Changing an antibody against a PqqD family protein

The target is a PqqD family protein from Streptomycetaceae.

Target sequence: MREDEEMWTRVRPVSGVTGSVGAGGTLELRRDATGARWTGGASAAAMWIALQQHGWRLDATAIDLGRAWGMDPLLVRVALGRWVDELLEQGVVEDASEPCLRNNPPGGLSEQS

Starting antibody Fv, numbered sequentially along each chain: VH: QVQLVQSGAEVKKPGASVKVSCKAFGYTFTDYLMHWVRQAPGQGLEWVGWIEPENGETNYAQKFQGRVTMTRDTSISTAYMELSRLRSDDTAVYYCARESYPSFFLHYMSYWGQGTMVTVSS VL: DIQMTQSPSSVSASVGDRVTIACRASQSVLFDLNWYQQRPGKAPQLLIYAASRLKSGVPSRFSGSGSGTDFTLTINSLQPEDFATYYCQQDGSDRYTFGGGTKLEIK

Computed backbone of the complex, before any changes:
Amino acid sequence: MREDEEMWTRVRPVSGVTGSVGAGGTLELRRDATGARWTGGASAAAMWIALQQHGWRLDATAIDLGRAWGMDPLLVRVALGRWVDELLEQGVVEDASEPCLRNNPPGGLSEQS
Amino acid sequence: QVQLVQSGAEVKKPGASVKVSCKAFGYTFTDYLMHWVRQAPGQGLEWVGWIEPENGETNYAQKFQGRVTMTRDTSISTAYMELSRLRSDDTAVYYCARESYPSFFLHYMSYWGQGTMVTVSS
Amino acid sequence: DIQMTQSPSSVSASVGDRVTIACRASQSVLFDLNWYQQRPGKAPQLLIYAASRLKSGVPSRFSGSGSGTDFTLTINSLQPEDFATYYCQQDGSDRYTFGGGTKLEIK
Repeated sequence: MREDEEMWTRVRPVSGVTGSVGAGGTLELRRDATGARWTGGASAAAMWIALQQHGWRLDATAIDLGRAWGMDPLLVRVALGRWVDELLEQGVVEDASEPCLRNNPPGGLSEQS
Repeated sequence: QVQLVQSGAEVKKPGASVKVSCKAFGYTFTDYLMHWVRQAPGQGLEWVGWIEPENGETNYAQKFQGRVTMTRDTSISTAYMELSRLRSDDTAVYYCARESYPSFFLHYMSYWGQGTMVTVSS
Repeated sequence: DIQMTQSPSSVSASVGDRVTIACRASQSVLFDLNWYQQRPGKAPQLLIYAASRLKSGVPSRFSGSGSGTDFTLTINSLQPEDFATYYCQQDGSDRYTFGGGTKLEIK
């Protein structure tokens, strides 16, 4: 019943944050109201696009990127999770895990913000 | 065979400008970013910037903003880097390097020119 | 700009030794980290891209690992031709940076 809570961790962009892919495949994230910006390389751009494609679900995203990159999906999941943690800390994304699963995970993300 | 051939060594005084050229052979010049990297004698590599040859878009390292201008002439497959208000610590070998395209999308510098020594001395 | 810190700045080693070189980024670059070899008097040459992928023609004694902020280049069974300076370079943002380099000297 609760064994899959950490595997379904999900985020969403904070309202007013937009992303674009620039020359050379780089990612730019911008807060529209202030013009604040963050940049990333090709791996970040791919992660951002794939998150959008997979409803911002980290596990599904990592499986897809692992397949596309020919990499172990668990390795991708660790890297993706650490990057998303940075985005959470910076207020670029927010926790959007499901309520029933988010509140009781052993070691999972919490919606309590 | 991909080859990048750079202009010859330059000796300049402080306050002058220098323009280094890089002619590309063996590939479609407009398809790949061109980087410029410098190396002072006995020192490490330092990224200066890139130019996208198709549209002329550039991106410079913060340190060089306001002093560097990168341009190109697509009719002769040649990239240029101009550095102004030269100082003695701009003495370095300047390399052009072609980015490896494409996507998800590896941005390493796989083909390098031979380098152009720029000496700035009073 | 993302600061890249390499260590050690130099190392002396013997033929046949295993050598490791570290590279740390001031913020995550995910897998967007490349390694170059520069022999004296020559332009740099790419060894490893995307943290761990060997460029075609690079000997298998070279390997790269890491993601995020911490990366390692390893040379197994050091050969005389490996005397060179090694640089990491991040392409995990819109402005690239190199590490300070590690000079490998053969005893």

All structures and binding outcomes here are computed predictions, not measurements.

1. Does heavy H107Q with light R53W reduce the binder's predicted affinity? Result: Yes, it seems to decrease. In the starting design, heavy His107 lies against target Gly24 and Ala42 and hydrogen-bonds to the Gly24 backbone, while light Arg53 bonds to the backbone of target Trp69. The variant cannot be placed reliably, and disturbing either bond could be responsible. The starting design remains the running best.

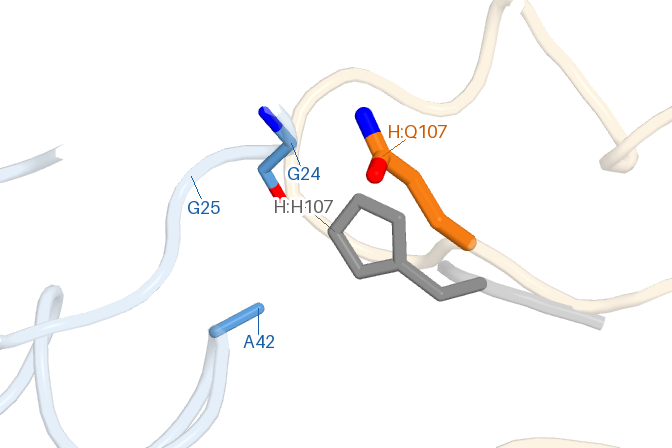
Heavy H107Q overlaid on the earlier pose near target Gly24 and Ala42, with the old side chain gray, the new one orange and target residues blue. The close-ups each come from a single predicted structure, whose polar contacts are dashed; the description keeps to bonds found in a majority of the models.

2. Is the heavy F104G variant predicted to hold the target more tightly? Result: Seemingly not; its grip stays similar. Heavy Phe104 only grazes target Ala42, and the glycine only brushes target Gly24 and Gly25, so the aromatic ring probably contributes little. The change is not kept.

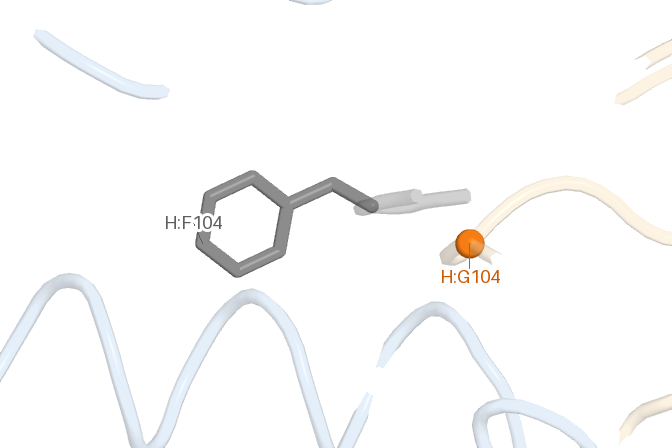
Heavy F104G, with the old binder overlaid on the new pose and no target residue close enough to draw.

3. Do light L30G and D32Q together weaken or strengthen the modelled grip? Result: They weaken it greatly. Light Leu30 nestles against target Ser43, Ala44, Met47 and Trp83, and light Asp32 hydrogen-bonds to target Ser43 and the backbone of Ala42 and Ser43. Glycine removes a hydrophobic side chain, while glutamine replaces a short, charged acceptor with a longer, neutral one. Either might explain why no dependable binding mode emerges. Both are dropped.

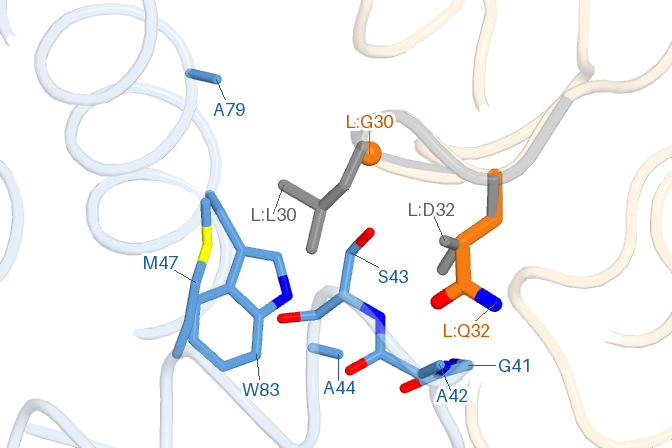
Light L30G and D32Q overlaid on the earlier pose, with target Ala42, Ser43, Met47 and Trp83.

4. Do light L30M and F31L lower the computed affinity? Result: Yes, sharply. Light Phe31 normally rests against target Trp69, Met71 and Ala79, beside the patch that light Leu30 covers. Both replacements are hydrophobic, yet the variant's position on the target is uncertain, which suggests that shape matters here as well as greasiness. Neither change is kept.

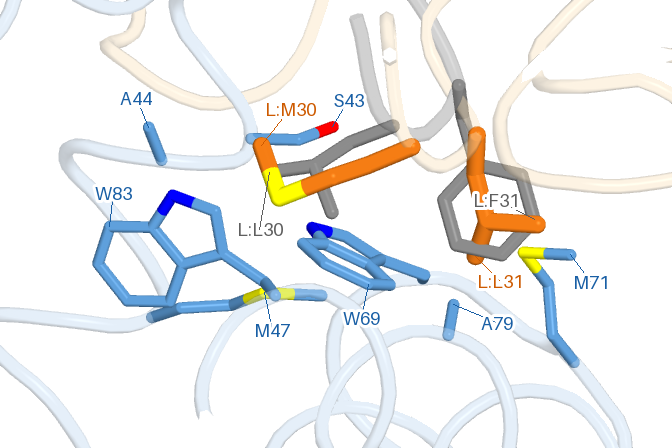
Light L30M and F31L among target Met47, Trp69, Met71, Ala79 and Trp83.

5. Is the variant with heavy E52D and light D94I expected to hold on more tightly? Result: Seemingly not; its grip loosens. Light Asp94 forms a salt bridge with target Arg37 and touches Thr39, whereas heavy Glu52 hardly reaches target Ala23. Isoleucine cannot pair with arginine's charge, making it the likelier culprit, but the changes come together and the new contacts are uncertain. Both are discarded.

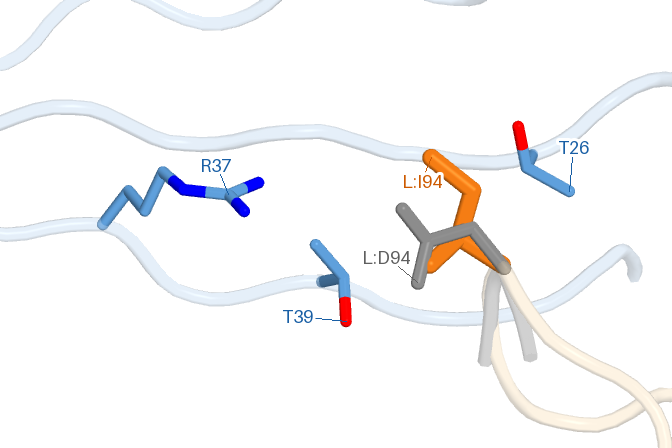
Light D94I beside target Thr26, Arg37 and Thr39.

6. Does heavy F104Q with light F31W weaken or strengthen the predicted grip? Result: It strengthens it. Light Trp31 keeps the phenylalanine's contacts with target Trp69, Met71 and Ala79 and also reaches Met47 and Val76. Heavy Gln104 stays peripheral, skimming target Gly25 and Ala42, while neighbouring heavy Phe105 now settles against Ala42. The larger ring, the adjusted heavy loop or both may help. This variant becomes the running best.

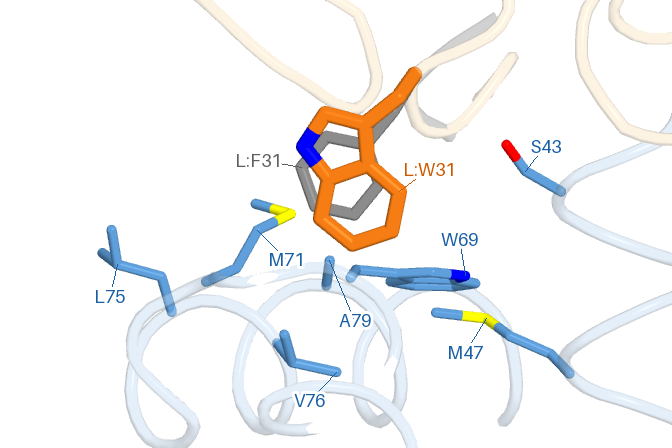
Light F31W with target Met47, Trp69, Met71, Val76 and Ala79.

7. Does light G92F reduce the modelled affinity? Result: Yes, by a large margin. The backbone of light Gly92 hydrogen-bonds directly to that of target Gly41, bringing the chains close together. With phenylalanine there is no convincing placement, plausibly because this close approach leaves no room for a ring. The running best keeps its glycine.

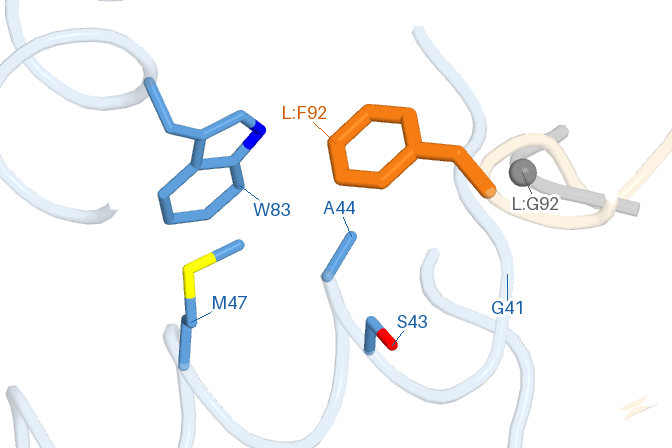
Light G92F near target Gly41, Ser43, Met47 and Trp83.

8. Is the light G92A variant predicted to cling more tightly? Result: Seemingly not; its grip loosens greatly. Alanine adds only a methyl group beside the bond to target Gly41, yet the complex can no longer be modelled with confidence. The site may be too tight even for that, or may need a backbone conformation that favors glycine. The change is dropped.

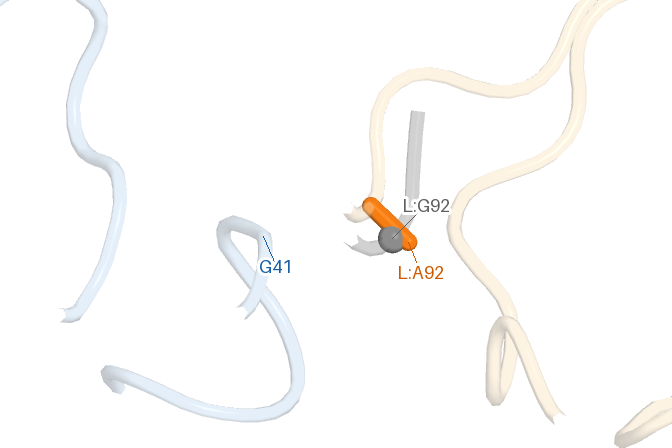
Light G92A beside target Gly41.

9. Do heavy F105V and light W31F weaken or strengthen the computed grip? Result: They strengthen it. Heavy Phe105 leans on target Ala42 and Ala46, while valine only grazes Ala42. The restored light Phe31 gives up target Met47 and Val76 but retains Trp69, Met71 and Ala79, and light Leu30 gains contact with Ala79. Both changed residues touch less of the target, so the contacts do not readily explain the gain, though tryptophan is evidently dispensable. The running best now carries heavy F104Q and F105V with the original light chain.

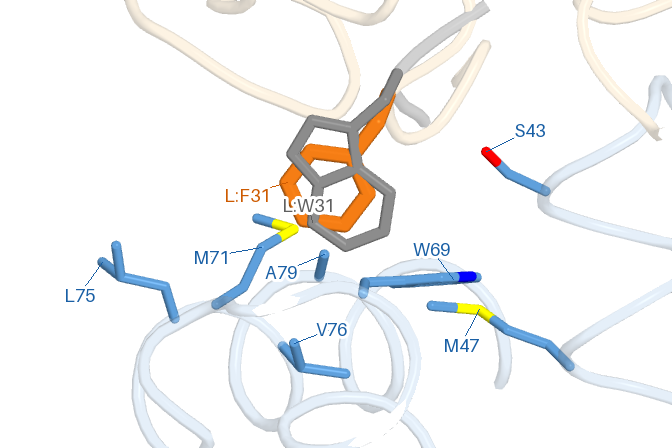
Light W31F with target Met47, Trp69, Met71, Val76 and Ala79.

10. Do heavy S103A and Q104K reduce the predicted affinity? Result: No, it seems steady. Neither serine nor alanine at heavy position 103 makes lasting contact with the target. Nor does heavy Gln104 in the running best, and lysine only brushes target Gly24 and Gly25. These side chains are probably too peripheral to matter much, and the running best is unchanged.

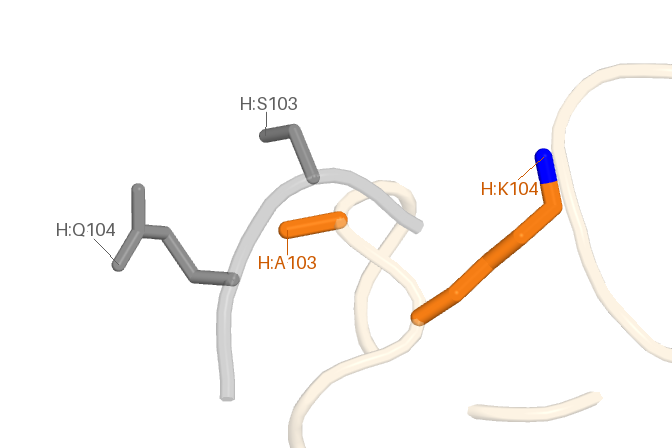
Heavy S103A and Q104K, with the old binder overlaid on the new pose and no target residue near enough to show.

11. Is the variant with light S28R and R53L expected to hold the target more firmly? Result: Seemingly not; its grip is far looser. Light Ser28 hydrogen-bonds through its backbone to target Glu86, and light Arg53 bonds to the backbone of target Trp69. A leucine side chain cannot donate that bond, and an arginine near Glu86 does not rescue the pair despite its opposite charge. Without a trustworthy structure, the cause stays open. Neither change is kept.

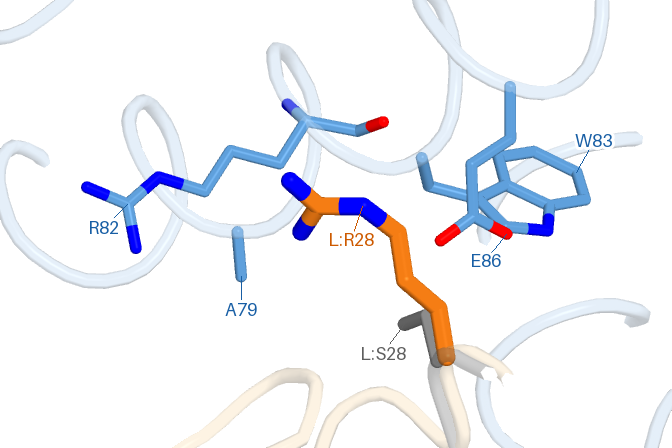
Light S28R overlaid on the earlier pose near target Arg82, Trp83 and Glu86.

12. Does heavy P102D weaken or strengthen the modelled grip? Result: It strengthens it. Neither proline nor aspartate touches the target consistently, so the contacts offer no explanation. Replacing a rigid proline might let the CDR-H3 loop settle more comfortably, or the added charge might act at a distance. The change joins heavy F104Q and F105V in the running best.

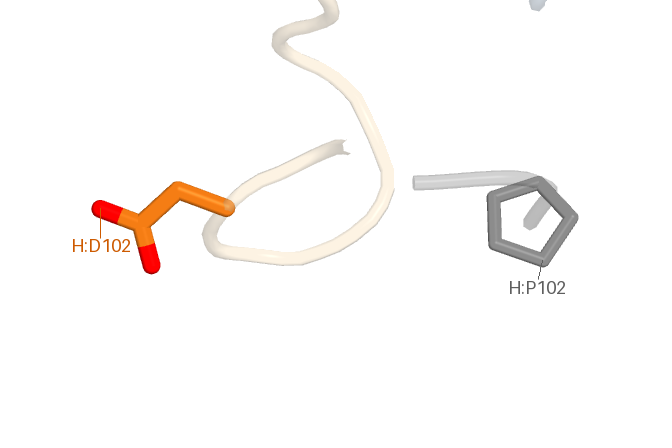
Heavy P102D, with the old binder overlaid on the new pose and no target residue within drawing range.

13. Do light S28H and D32Q lower the computed affinity? Result: Yes, steeply. Light Ser28 bonds to target Glu86 through its backbone, which histidine could in principle also do. Light Asp32 fits against target Gly41 and Ser43 and bonds to Ala42 and Ser43 at the start of a helix, where exposed backbone NH groups suit a negative charge. Both variants containing D32Q lack a reliable placement, which points to the aspartate without isolating it. Both changes are dropped.

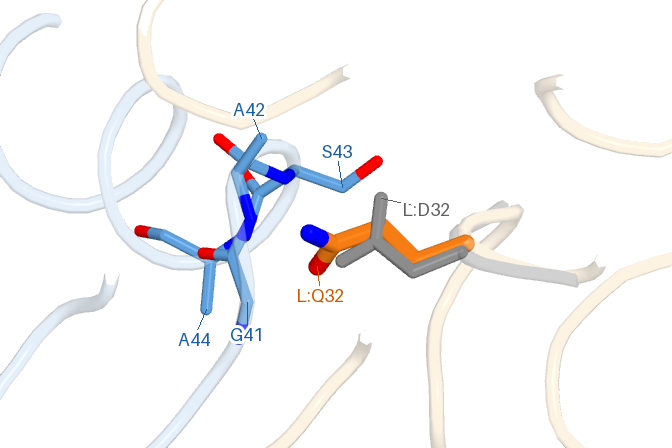
Light D32Q overlaid on the earlier pose beside target Gly41, Ala42, Ser43 and Ala44.

14. Is the variant with light L30I and G92F predicted to hold on more tightly? Result: Seemingly not; its grip loosens greatly. Light Phe92 keeps the backbone bond to target Gly41 and lies against Ser43, Met47 and Trp83, all former partners of light Leu30, while light Ile30 retains only target Ala79. The binder shifts, bringing heavy Trp50 and Glu52 to target Gly24 and heavy Glu57 to target Ala23. Meanwhile heavy His107 loses its bond to Gly24, and light Asp32 loses its bond to target Ala42 and its contact with Gly41. The ring appears to find room only at the expense of established interactions. The running best stands.

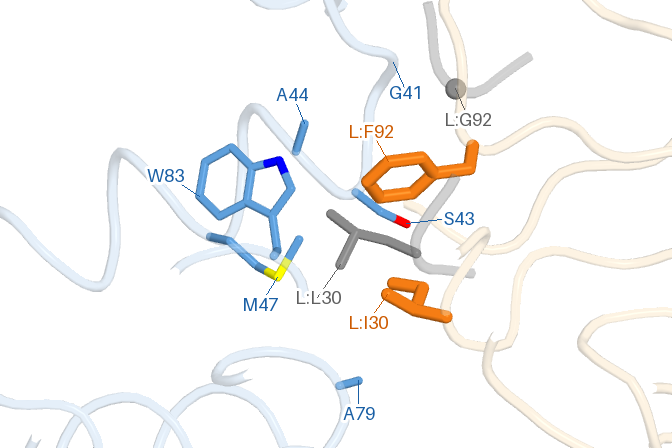
Light L30I and G92F among target Gly41, Ser43, Met47, Ala79 and Trp83.

15. Does light G92N weaken or strengthen the expected grip? Result: It weakens it severely. Asparagine is polar and can adopt some of glycine's unusual backbone angles, but the snug pairing with target Gly41 gives way to an uncertain arrangement. Taken with alanine and phenylalanine, this suggests that simply having a side chain here is the problem. Glycine stays.

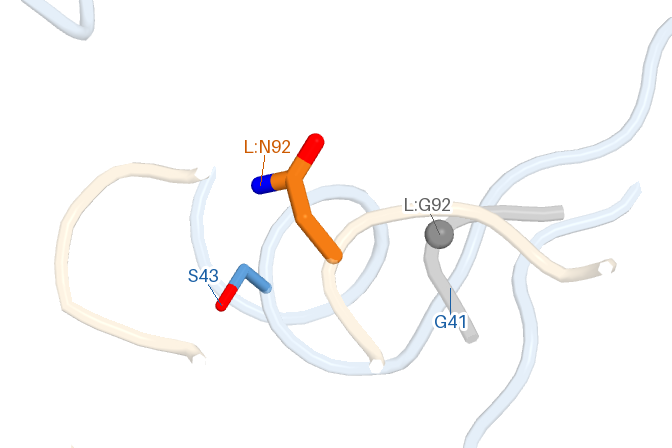
Light G92N beside target Gly41 and Ser43.

16. Do light R53K and G92F reduce the predicted affinity? Result: Yes, it falls a long way. Light Lys53 bonds to the backbone of target Gly70 instead of Trp69 and touches Met71. Light Phe92 keeps the bond to target Gly41 and presses on Met47 and Trp83. The binder again shifts, with heavy Glu52, Glu57 and Val105 reaching target Gly24, Ala23 and Trp69 respectively. However, heavy His107 loses its bond to Gly24, and light Leu30 leaves target Ser43 and Ala44. G92F alone is already very costly, so the lysine's effect cannot be judged. Neither is kept.

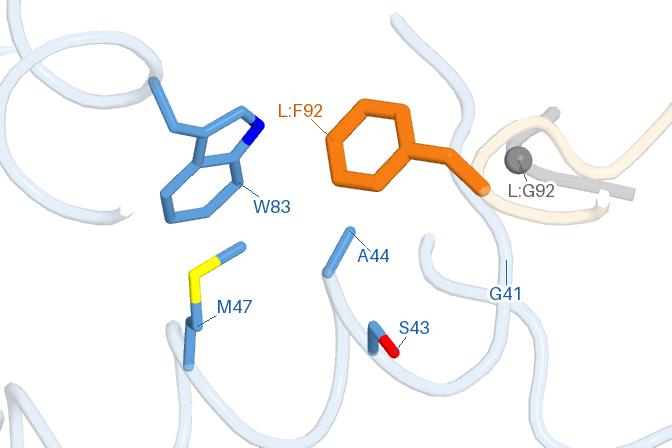
Light G92F with target Gly41, Ser43, Ala44, Met47 and Trp83.

17. Is the variant with heavy E52D and light R95P modelled to hold the target more tightly? Result: Seemingly not; its grip is much weaker. Heavy residue 52 only skims target Ala23 in either form, and neither residue at light position 95 has a persistent target contact. Yet light Asp94 loses its salt bridge to target Arg37 and its contact with Thr39, and light Leu30 parts from target Ala79. Proline may bend CDR-L3 and pull the neighbouring aspartate away, although E52D, also present in variant 5, cannot be cleared. Both changes are dropped.

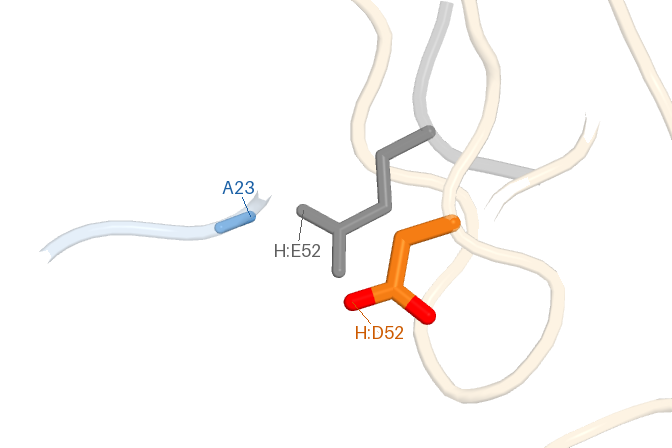
Heavy E52D beside target Ala23.

The overall best is variant 12, which carries heavy P102D, F104Q and F105V. It is predicted to bind far better than the starting design, and its interface is modelled with confidence.

Final sequence: VH: QVQLVQSGAEVKKPGASVKVSCKAFGYTFTDYLMHWVRQAPGQGLEWVGWIEPENGETNYAQKFQGRVTMTRDTSISTAYMELSRLRSDDTAVYYCARESYDSQVLHYMSYWGQGTMVTVSS VL: DIQMTQSPSSVSASVGDRVTIACRASQSVLFDLNWYQQRPGKAPQLLIYAASRLKSGVPSRFSGSGSGTDFTLTINSLQPEDFATYYCQQDGSDRYTFGGGTKLEIK

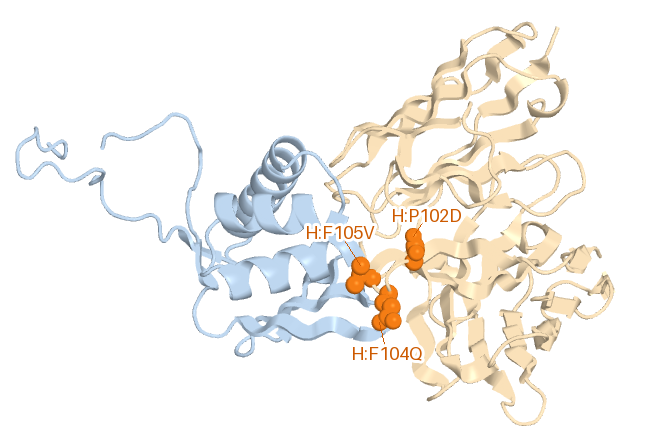
The whole final complex, with the target pale blue, the binder pale orange and the side chains of heavy P102D, F104Q and F105V as orange spheres.

What does this target want from a binder? The predictions favor a light chain that fits closely around target Gly41 and the helix that follows it. That means glycine at light 92 for the backbone pairing, and probably aspartate at light 32 to bond with target Ala42 and Ser43. Light Leu30 covers the hydrophobic surface at target Met47, Ala79 and Trp83, while an aromatic ring at light 31, phenylalanine in the best design, meets target Trp69 and Met71.

Around this core, the favored design pairs light Asp94 with target Arg37 and Thr39, light Arg53 with the backbone of target Trp69, and the backbone of light Ser28 with target Glu86. Heavy His107 bonds to target Gly24, and heavy Trp50 rests on target Ala23. Of these interface positions, only light 92 is tested alone, so the other preferences are less certain.

The predictions argue against any side chain at light 92, and more tentatively against reshaping light Leu30, removing the polar anchors or placing proline beside light Asp94. They favor refining heavy positions 102 to 105 at the edge of the interface, where the best design has aspartate in place of proline, and glutamine and valine in place of bulky phenylalanines.